The target is the AMOP domain of human Isthmin-2: MHDQDVDSCEKWLNCKSDFLIKYLSQMLRDLPSCPCAYPLEAMDSPVSLQDEHQGRSFRWRDASGPRERLDIYQPTARFCLRSMLSGESSTLAAQHCCYDEDSRLLTRGKGAGMPNLISTDFSPKLHFKFDTTPWILCKGDWSRLHAVLPPNNGRACTDNPLEE

The starting design was a 63-residue minibinder: LSKKEIEYIKAMREVDRQIKEVDAKLEVALKNLTTEADKKRFGDLLERKLDLMMEKMRIIDSR

Structure prediction before any mutation:
């Protein structure tokens, strides 16, 4: 009814450009696959895990602390994990994975992780502007943001449930 | 066309031109993100792109 009442999500999506789509496509190619189970040792210190698809190791750190605000951004997740940038990275992006209380990867739904266009390792400020702001503008309507899905990079985990 | 409509068209044309320009620079910069200087330049271009996107949203709201 009111064109002046178009929600902020639609305005953001209309102002998006082909570059952001290309950047996201490129970054997904270079990101590691999410581990199928949360590595409990990550709660204490970063872990290195081999990624067979990429043919190299990636370092991961816990992303479950109070500053991550899982209650807001991943409300059905118990643990999250974020890949760390290295000096060898050709991208500023980071993989972001979230898990249920049984440490099983959440691949869809409100608890699922989502790649960060800008790693907090590079710039927390730019991460907020490019990853968090669209979530806020879309009021958590992930179906519209997830037009560029999914967080699992397409790998199936045999022991994890399909999520809603 | 009213003056308001002309101002809207000019503003949209200019911001879209600037977005295309910064996107072209971003595409080039994305290919070479190895040094700290490359990463800083890319980050500065990203921040400019966000500012232009917010400007475009303001212009749309002024319609």
């Amino acid at each position: 009814m009111h064109d002046q009442d178009v929600d902020s999500c639609e305005k953001w999506l209309n102002c998006k450009s082909d570059f952001l789509i290309k950047y996201l496509s490129q970054m997904l190619r270079d990101l590691p696959s999410c581990p199928c189970a949360y590595p409990l040792e990550a709660m204490d210190s970063p872990v290195s895990l081999q990624d067979e698809h990429q043919g190299r190791s990636f370092r991961w750190r816990d992303a479950s602390g109070p500053r991550e605000r899982l209650d807001i951004y991943q409300p059905t997740a118990r643990f999250c994990l974020r890949s760390m940038l290295s000096g060898e990275s050709s991208t500023l992006a980071a993989q972001h994975c979230c898990y249920d209380e049984d440490s099983r990867l959440l691949t869809r739904g409100k608890g699922a992780g989502m790649p960060n266009l800008i790693s907090t390792d590079f710039s927390p400020k730019l991460h907020f502007k490019f990853d968090t702001t669209p979530w806020i503008l879309c009021k958590g309507d992930w179906s519209r943001l997830h037009a560029v899905l999914p967080p699992n990079n397409g790998r199936a985990c045999t022991d994890n449930p399909l999520e809603e | 066309l009213s003056k308001k409509e002309i101002e809207y068209i000019k503003a949209m044309r200019e911001v879209d031109r600037q977005i295309k320009e910064v996107d072209a620079k971003l595409e080039v910069a994305l290919k070479n993100l190895t040094t700290e200087a490359d990463k800083k330049r890319f980050g500065d271009l990203l921040e400019r792109k966000l500012d232009l996107m917010m400007e475009k949203m303001r212009i749309i709201d002024s319609r």

The binder laid two helices across a largely helical site. Its first helix covered target Phe19 and Tyr23, with polar contacts to Ser17 and Lys22. Its second ran from target Leu92 and Phe122, past Lys129 and Phe130, to Trp12, Cys15 and Lys11. All structures and binding effects described here were computed, and none has been tested by experiment.

## Round 1: position 54

The mutation p.Met54Phe gave a better predicted binder than the starting design. Met54, on the second helix, had made no lasting contact with the target, whereas the phenylalanine settled against target Trp12 and Thr133. A broad, rigid ring probably covered this patch more effectively than flexible methionine. The variant became the current lead.

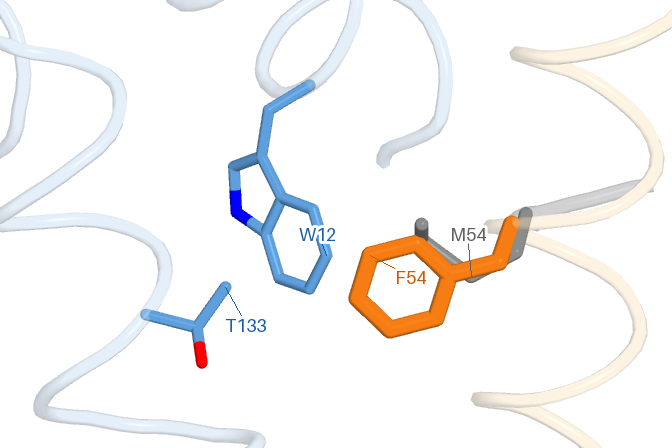
The p.Met54Phe mutation beside target Trp12 and Thr133, with the old side chain in gray, the new one in orange and target residues in blue. Here and below, any dashes link polar atoms that lie close in one sampled model; the discussion ignores those that don't recur across predictions.

## Round 2: positions 16, 40 and 54

The combination p.Asp16Glu/p.Lys40Gln/p.Phe54Glu was probably inferior by the score, and the current lead stayed. Binder position 16 remained out of contact, and position 40 only grazed target Phe122 either way. Glu54 traded the ring's packing for a salt bridge to target Lys129, while binder Glu47 lost its own bridge to that lysine and Met57 left target Trp12. The new charge may simply have displaced an existing pairing, at the cost of nonpolar contact.

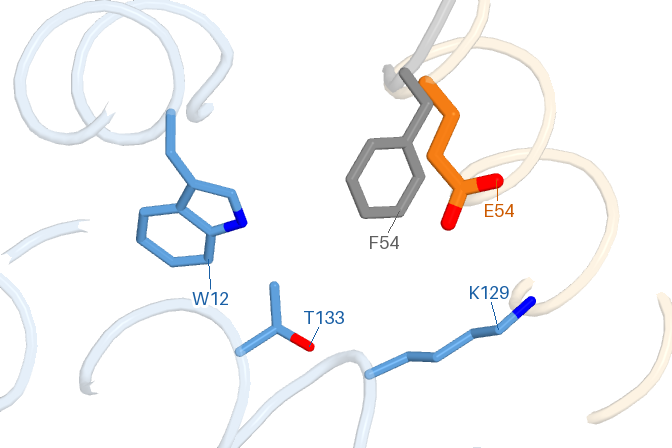
The p.Phe54Glu mutation with target Trp12, Lys129 and Thr133.

## Round 3: position 14

The calculation was essentially indifferent to p.Glu14Asp, which was not kept. Neither acid engaged the target from this first-helix position. Elsewhere, binder Lys39 gained a hydrogen bond to the backbone of target Ser89, and binder Leu33 slipped off target Thr91, with little net effect.

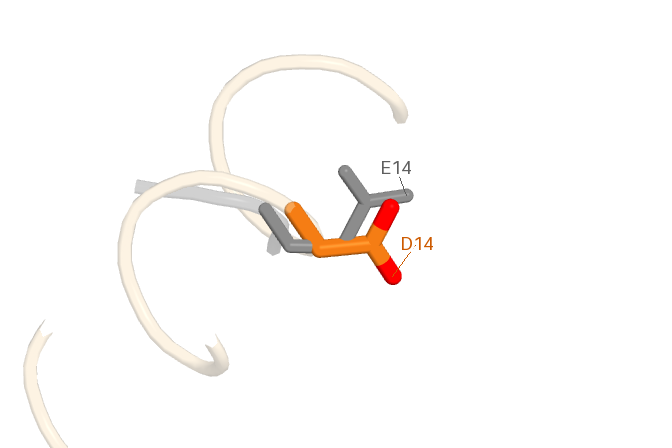
The p.Glu14Asp mutation, with no target residue near enough to draw.

## Round 4: positions 23, 27 and 33

With p.Asp23Met/p.Glu27Trp/p.Leu33Thr, the design became a far poorer predicted binder and was dropped. In the current lead, Asp23 hydrogen-bonded to target Ser17, Glu27 paired with target Lys22, and both leaned on target Phe19. Leu33, in the binder's loop, touched target Thr91. The variant could not be placed reliably, so its contacts are unknown. Losing the polar partners around Phe19 is a plausible cause, but no single mutation can be blamed.

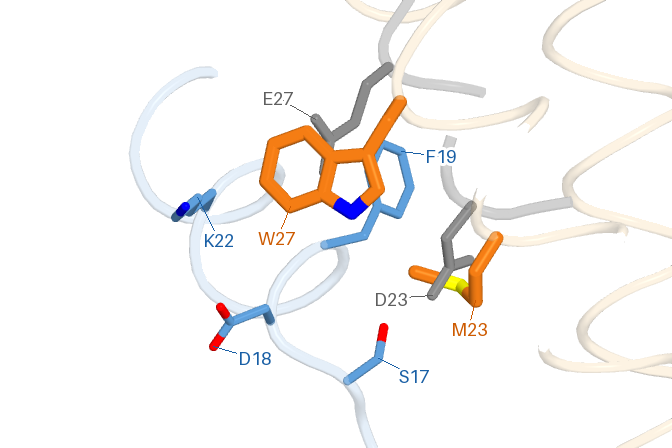
The p.Asp23Met/p.Glu27Trp mutations with target Ser17, Asp18, Phe19 and Lys22.

## Round 5: positions 38, 43 and 49

The second-helix set p.Asp38Asn/p.Gly43Lys/p.Lys49Asn was favored by the calculation and became the current lead. Binder position 38 stayed clear of the target. Lys43 rested against target Phe122 and Leu126, which glycine had hardly reached, and Asn49 kept the hydrogen bond to target Ser17 while giving up contact with Leu20.

The first helix also gained contacts: Ile19 met target Ser17, and Asp23 added hydrogen bonds to the backbone of target Asp18 and Phe19. Packing against target Gln26, Thr91 and Leu92 was reduced. Either the added side chain at 43 or the closer fit around Asp23 could explain the gain.

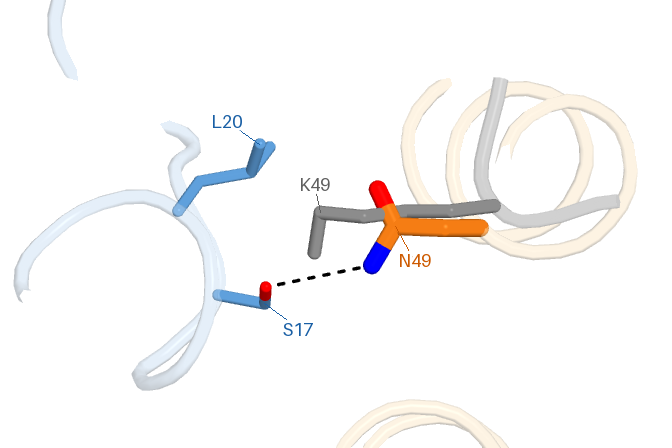
The p.Lys49Asn mutation with target Ser17 and Leu20.

## Round 6: position 56

On its own, p.Lys56Leu was inferior by the score, so the lysine was retained. Lys56, late in the second helix, had lain against target Cys15, which leucine only brushed. Binder Ile19 also lost contact with target Ser17. Lysine's long hydrocarbon stem can serve as a packing surface, and the shorter, branched leucine may have lacked the reach.

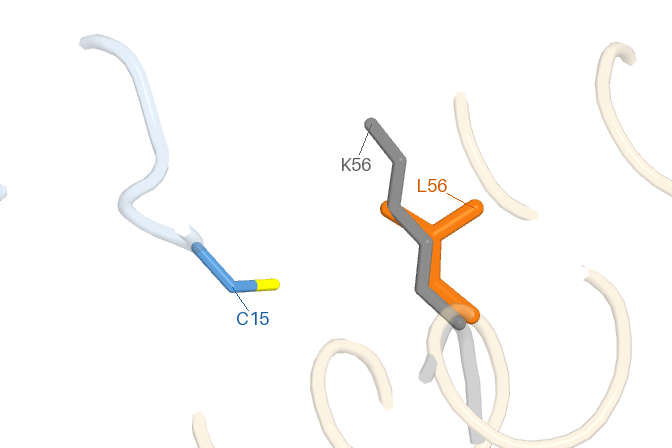
The p.Lys56Leu mutation beside target Cys15.

## Round 7: positions 16, 29 and 47

Next, p.Asp16Asn/p.Ala29Val/p.Glu47Asp was disfavored by the calculation and set aside. Binder positions 16 and 29 had no stable target contact before or after. Glu47 had bridged target Lys125 and Lys129 and touched Leu126, but Asp47 kept only the Lys129 bridge. Binder Met53 and Met57 also came away from target Cys15, and Ile19 from target Ser17. The shortened acid is the most visible suspect, although it was not tested alone.

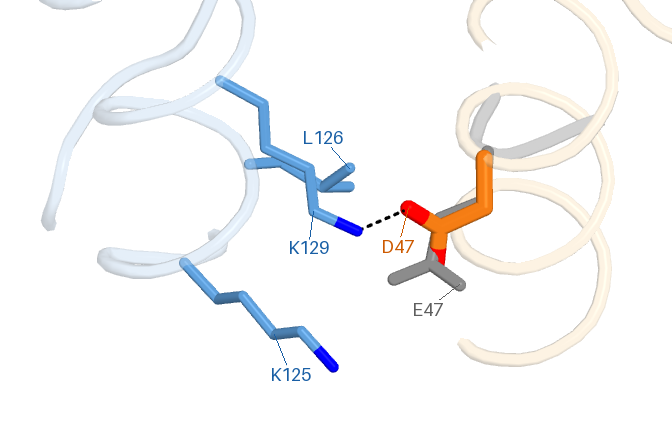
The p.Glu47Asp mutation with target Lys125, Leu126 and Lys129.

## Round 8: positions 43, 49 and 62

Introducing p.Lys43Gly/p.Asn49Val/p.Ser62Gln produced a slightly better predicted binder, which took over as the current lead. The restored glycine barely reached target Phe122 and Leu126. Val49 gave up the hydrogen bond to target Ser17, only skimming that residue and Phe130, and binder position 62 stayed out of contact.

These local changes do not explain an improvement. It may have come from a small shift in fit, since binder Leu33, Lys39 and Phe42 picked up contacts with target Thr91, Leu92 and Tyr23, respectively.

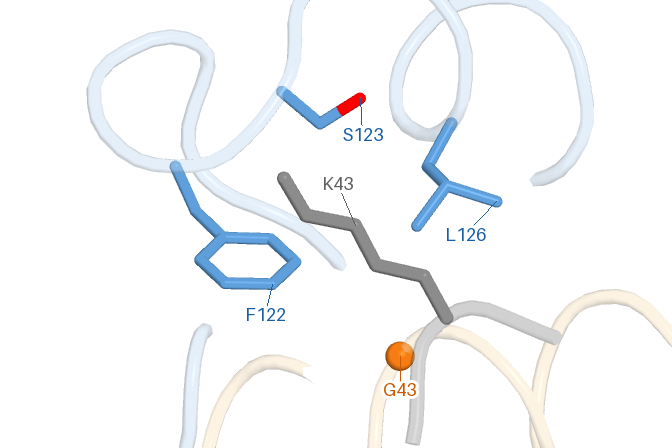
The p.Lys43Gly mutation with target Phe122, Ser123 and Leu126.

## Round 9: positions 27, 47 and 61

The variant p.Glu27Val/p.Glu47Trp/p.Asp61Glu was about level with the current lead by the score and was not adopted. Val27 lost the salt bridge to target Lys22 but lay against Phe19 and Tyr23. Trp47 likewise exchanged a bridge for packing along target Lys125, Leu126 and Lys129, while Glu61 preserved the pairing with target Lys11. Added nonpolar contact may have offset the lost charge pairs.

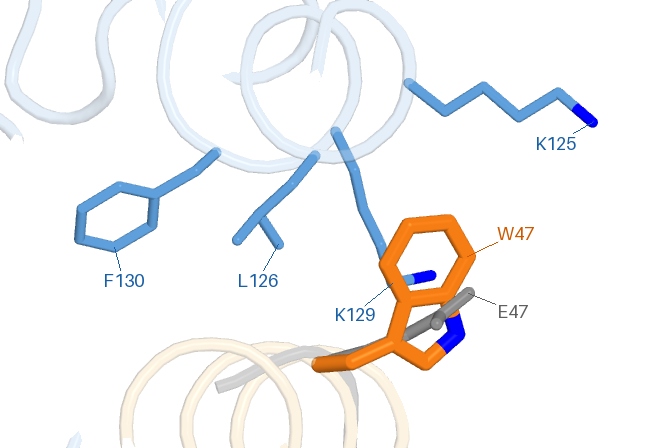
The p.Glu47Trp mutation with target Lys125, Leu126, Lys129 and Phe130.

## Round 10: positions 23, 30 and 33

The set p.Asp23Tyr/p.Leu30Lys/p.Leu33Tyr was strongly disfavored by the calculation and discarded. Tyr23 still touched target Phe19 and found a hydrogen bond to Lys22, but the aspartate's bonds to target Ser17 and the adjoining backbone were gone. Lys30 lost leucine's hold on target Phe19 and Tyr23, and Tyr33 met target Ser90 instead of Thr91. Broken hydrogen bonds and a charge introduced beside an aromatic patch could both have contributed.

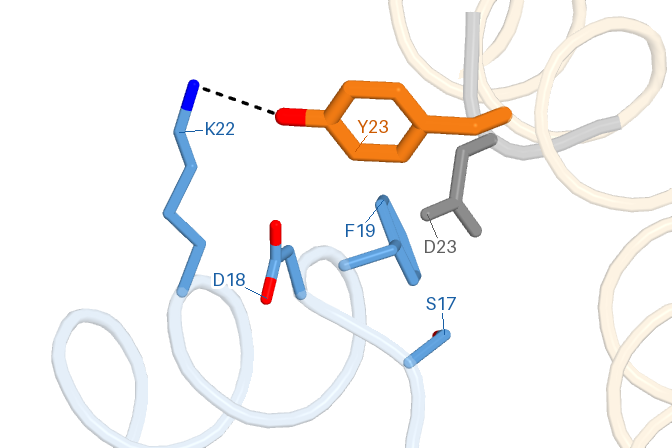
The p.Asp23Tyr mutation with target Ser17, Asp18, Phe19 and Lys22.

## Round 11: positions 23, 43 and 54

Combining p.Asp23Val/p.Gly43Ile/p.Phe54Thr made the design far inferior by the score, leaving the current lead in place. Val23 retained contact with target Phe19, but its side chain could not hydrogen-bond. Thr54 no longer engaged target Trp12 or Thr133. Ile43 did fill the space against target Phe122 and Leu126, apparently without making up for the losses on both helices.

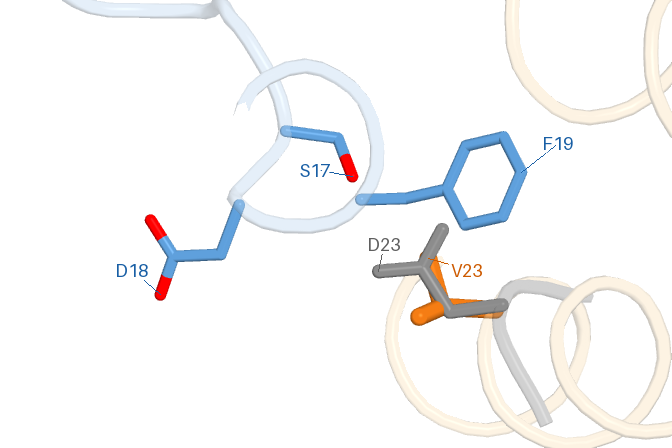
The p.Asp23Val mutation with target Ser17, Asp18 and Phe19.

## Round 12: position 62

The reversion p.Gln62Ser left predicted binding about unchanged, and Gln62 stayed. Neither side chain held on to the target, and contacts gained elsewhere, including a bridge from binder Asp51 to target Lys129, brought no clear benefit. This suggests that the small gain in round 8 came from position 43, position 49 or both.

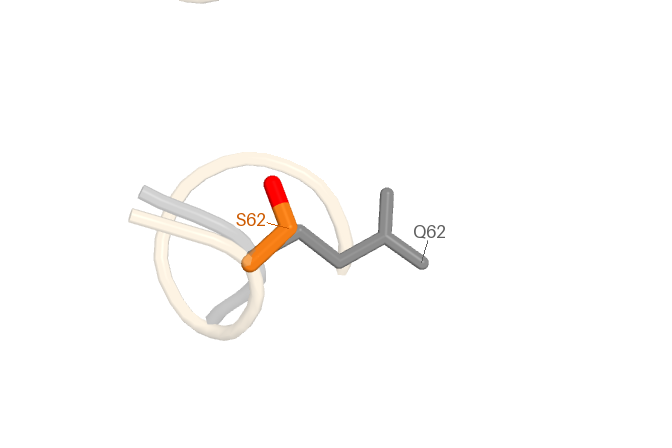
The p.Gln62Ser mutation, with no target residue close enough to show.

## Round 13: positions 23, 39 and 54

The mutations p.Asp23Lys/p.Lys39Leu/p.Phe54Leu yielded a much poorer predicted binder and were not carried forward. They reversed the charge facing target Ser17, replaced the lysine lying on target Leu92 and Phe122, and removed the ring beside target Trp12. No dependable arrangement of the complex emerged, so new contacts cannot show which change mattered most.

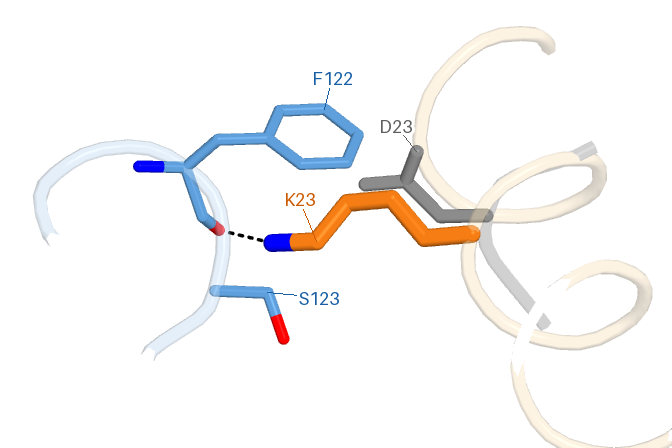
The p.Asp23Lys mutation, with the old binder overlaid on the new pose and target Phe122 and Ser123 drawn.

## Round 14: positions 40, 42 and 56

The combination p.Lys40Met/p.Phe42Ile/p.Lys56Ile was heavily disfavored by the calculation and was also dropped. In the current lead, Phe42 spanned target Phe19, Tyr23 and Leu92, Lys56 lay on target Cys15, and Lys40 scarcely met target Phe122. The variant's placement was too uncertain to interpret. Removing the ring at 42 may have left a gap, though round 6 suggests that losing Lys56 could also have hurt.

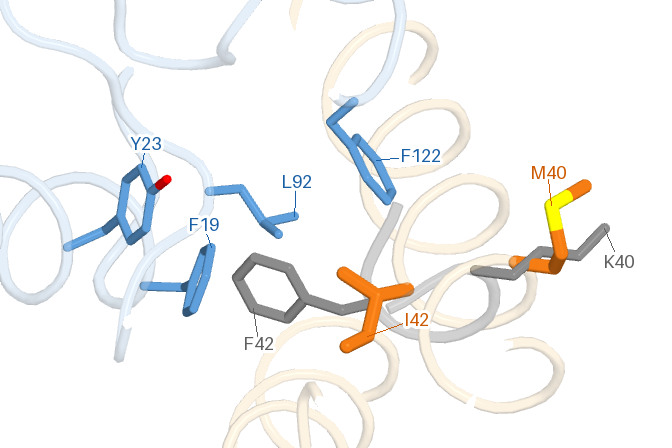
The p.Lys40Met/p.Phe42Ile mutations with target Phe19, Tyr23, Leu92 and Phe122.

## The resulting design

The best design overall was the one from round 8: LSKKEIEYIKAMREVDRQIKEVDAKLEVALKNLTTEANKKRFGDLLERVLDLMFEKMRIIDQR

It carried p.Asp38Asn/p.Lys49Val/p.Met54Phe/p.Ser62Gln and was a far better predicted binder than the start, with a confidently modeled interface.

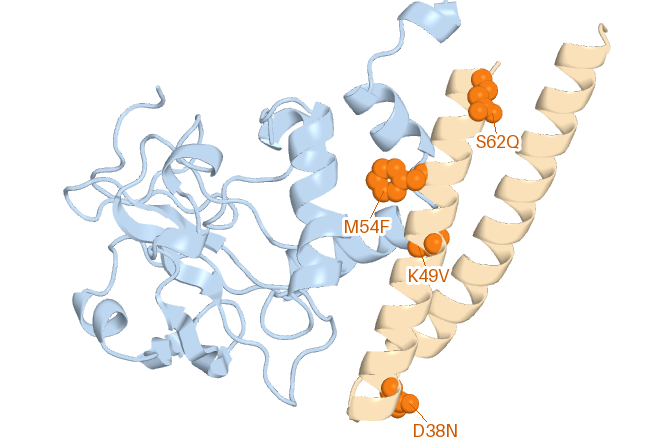
The final complex, with the target in pale blue, the binder in pale orange and side chains that differ from the start as orange spheres.

## What this target wants

The predictions favor a long nonpolar face with well-placed polar partners. The cleanest evidence supports an aromatic ring at binder position 54, against target Trp12 and Thr133, and a long lysine rather than leucine at 56, against target Cys15. Binder Leu26, Leu30 and Phe42 covered the area around target Phe19, Leu46 and Leu50 met target Phe130, and Met53 and Met57 met target Trp12 and Cys15, though none of these was varied alone.

Among polar residues, the predictions favor aspartate at binder position 23, where a short acid can hydrogen-bond to target Ser17 and the neighboring backbone. Every variant that replaced it fared far worse, always alongside other mutations. Acids at binder positions 27, 47 and 61 matched target Lys22, Lys129 and Lys11, although valine at 27 and tryptophan at 47 were tolerated together. Binder positions 14 and 62 were indifferent to the swaps tried.

The calculations argue against removing the binder's Asp23 or Phe54, or swapping Lys56 for a branched hydrophobic residue. More tentatively, they also disfavor shortening Glu47, putting a charge at position 30 and taking the ring from position 42.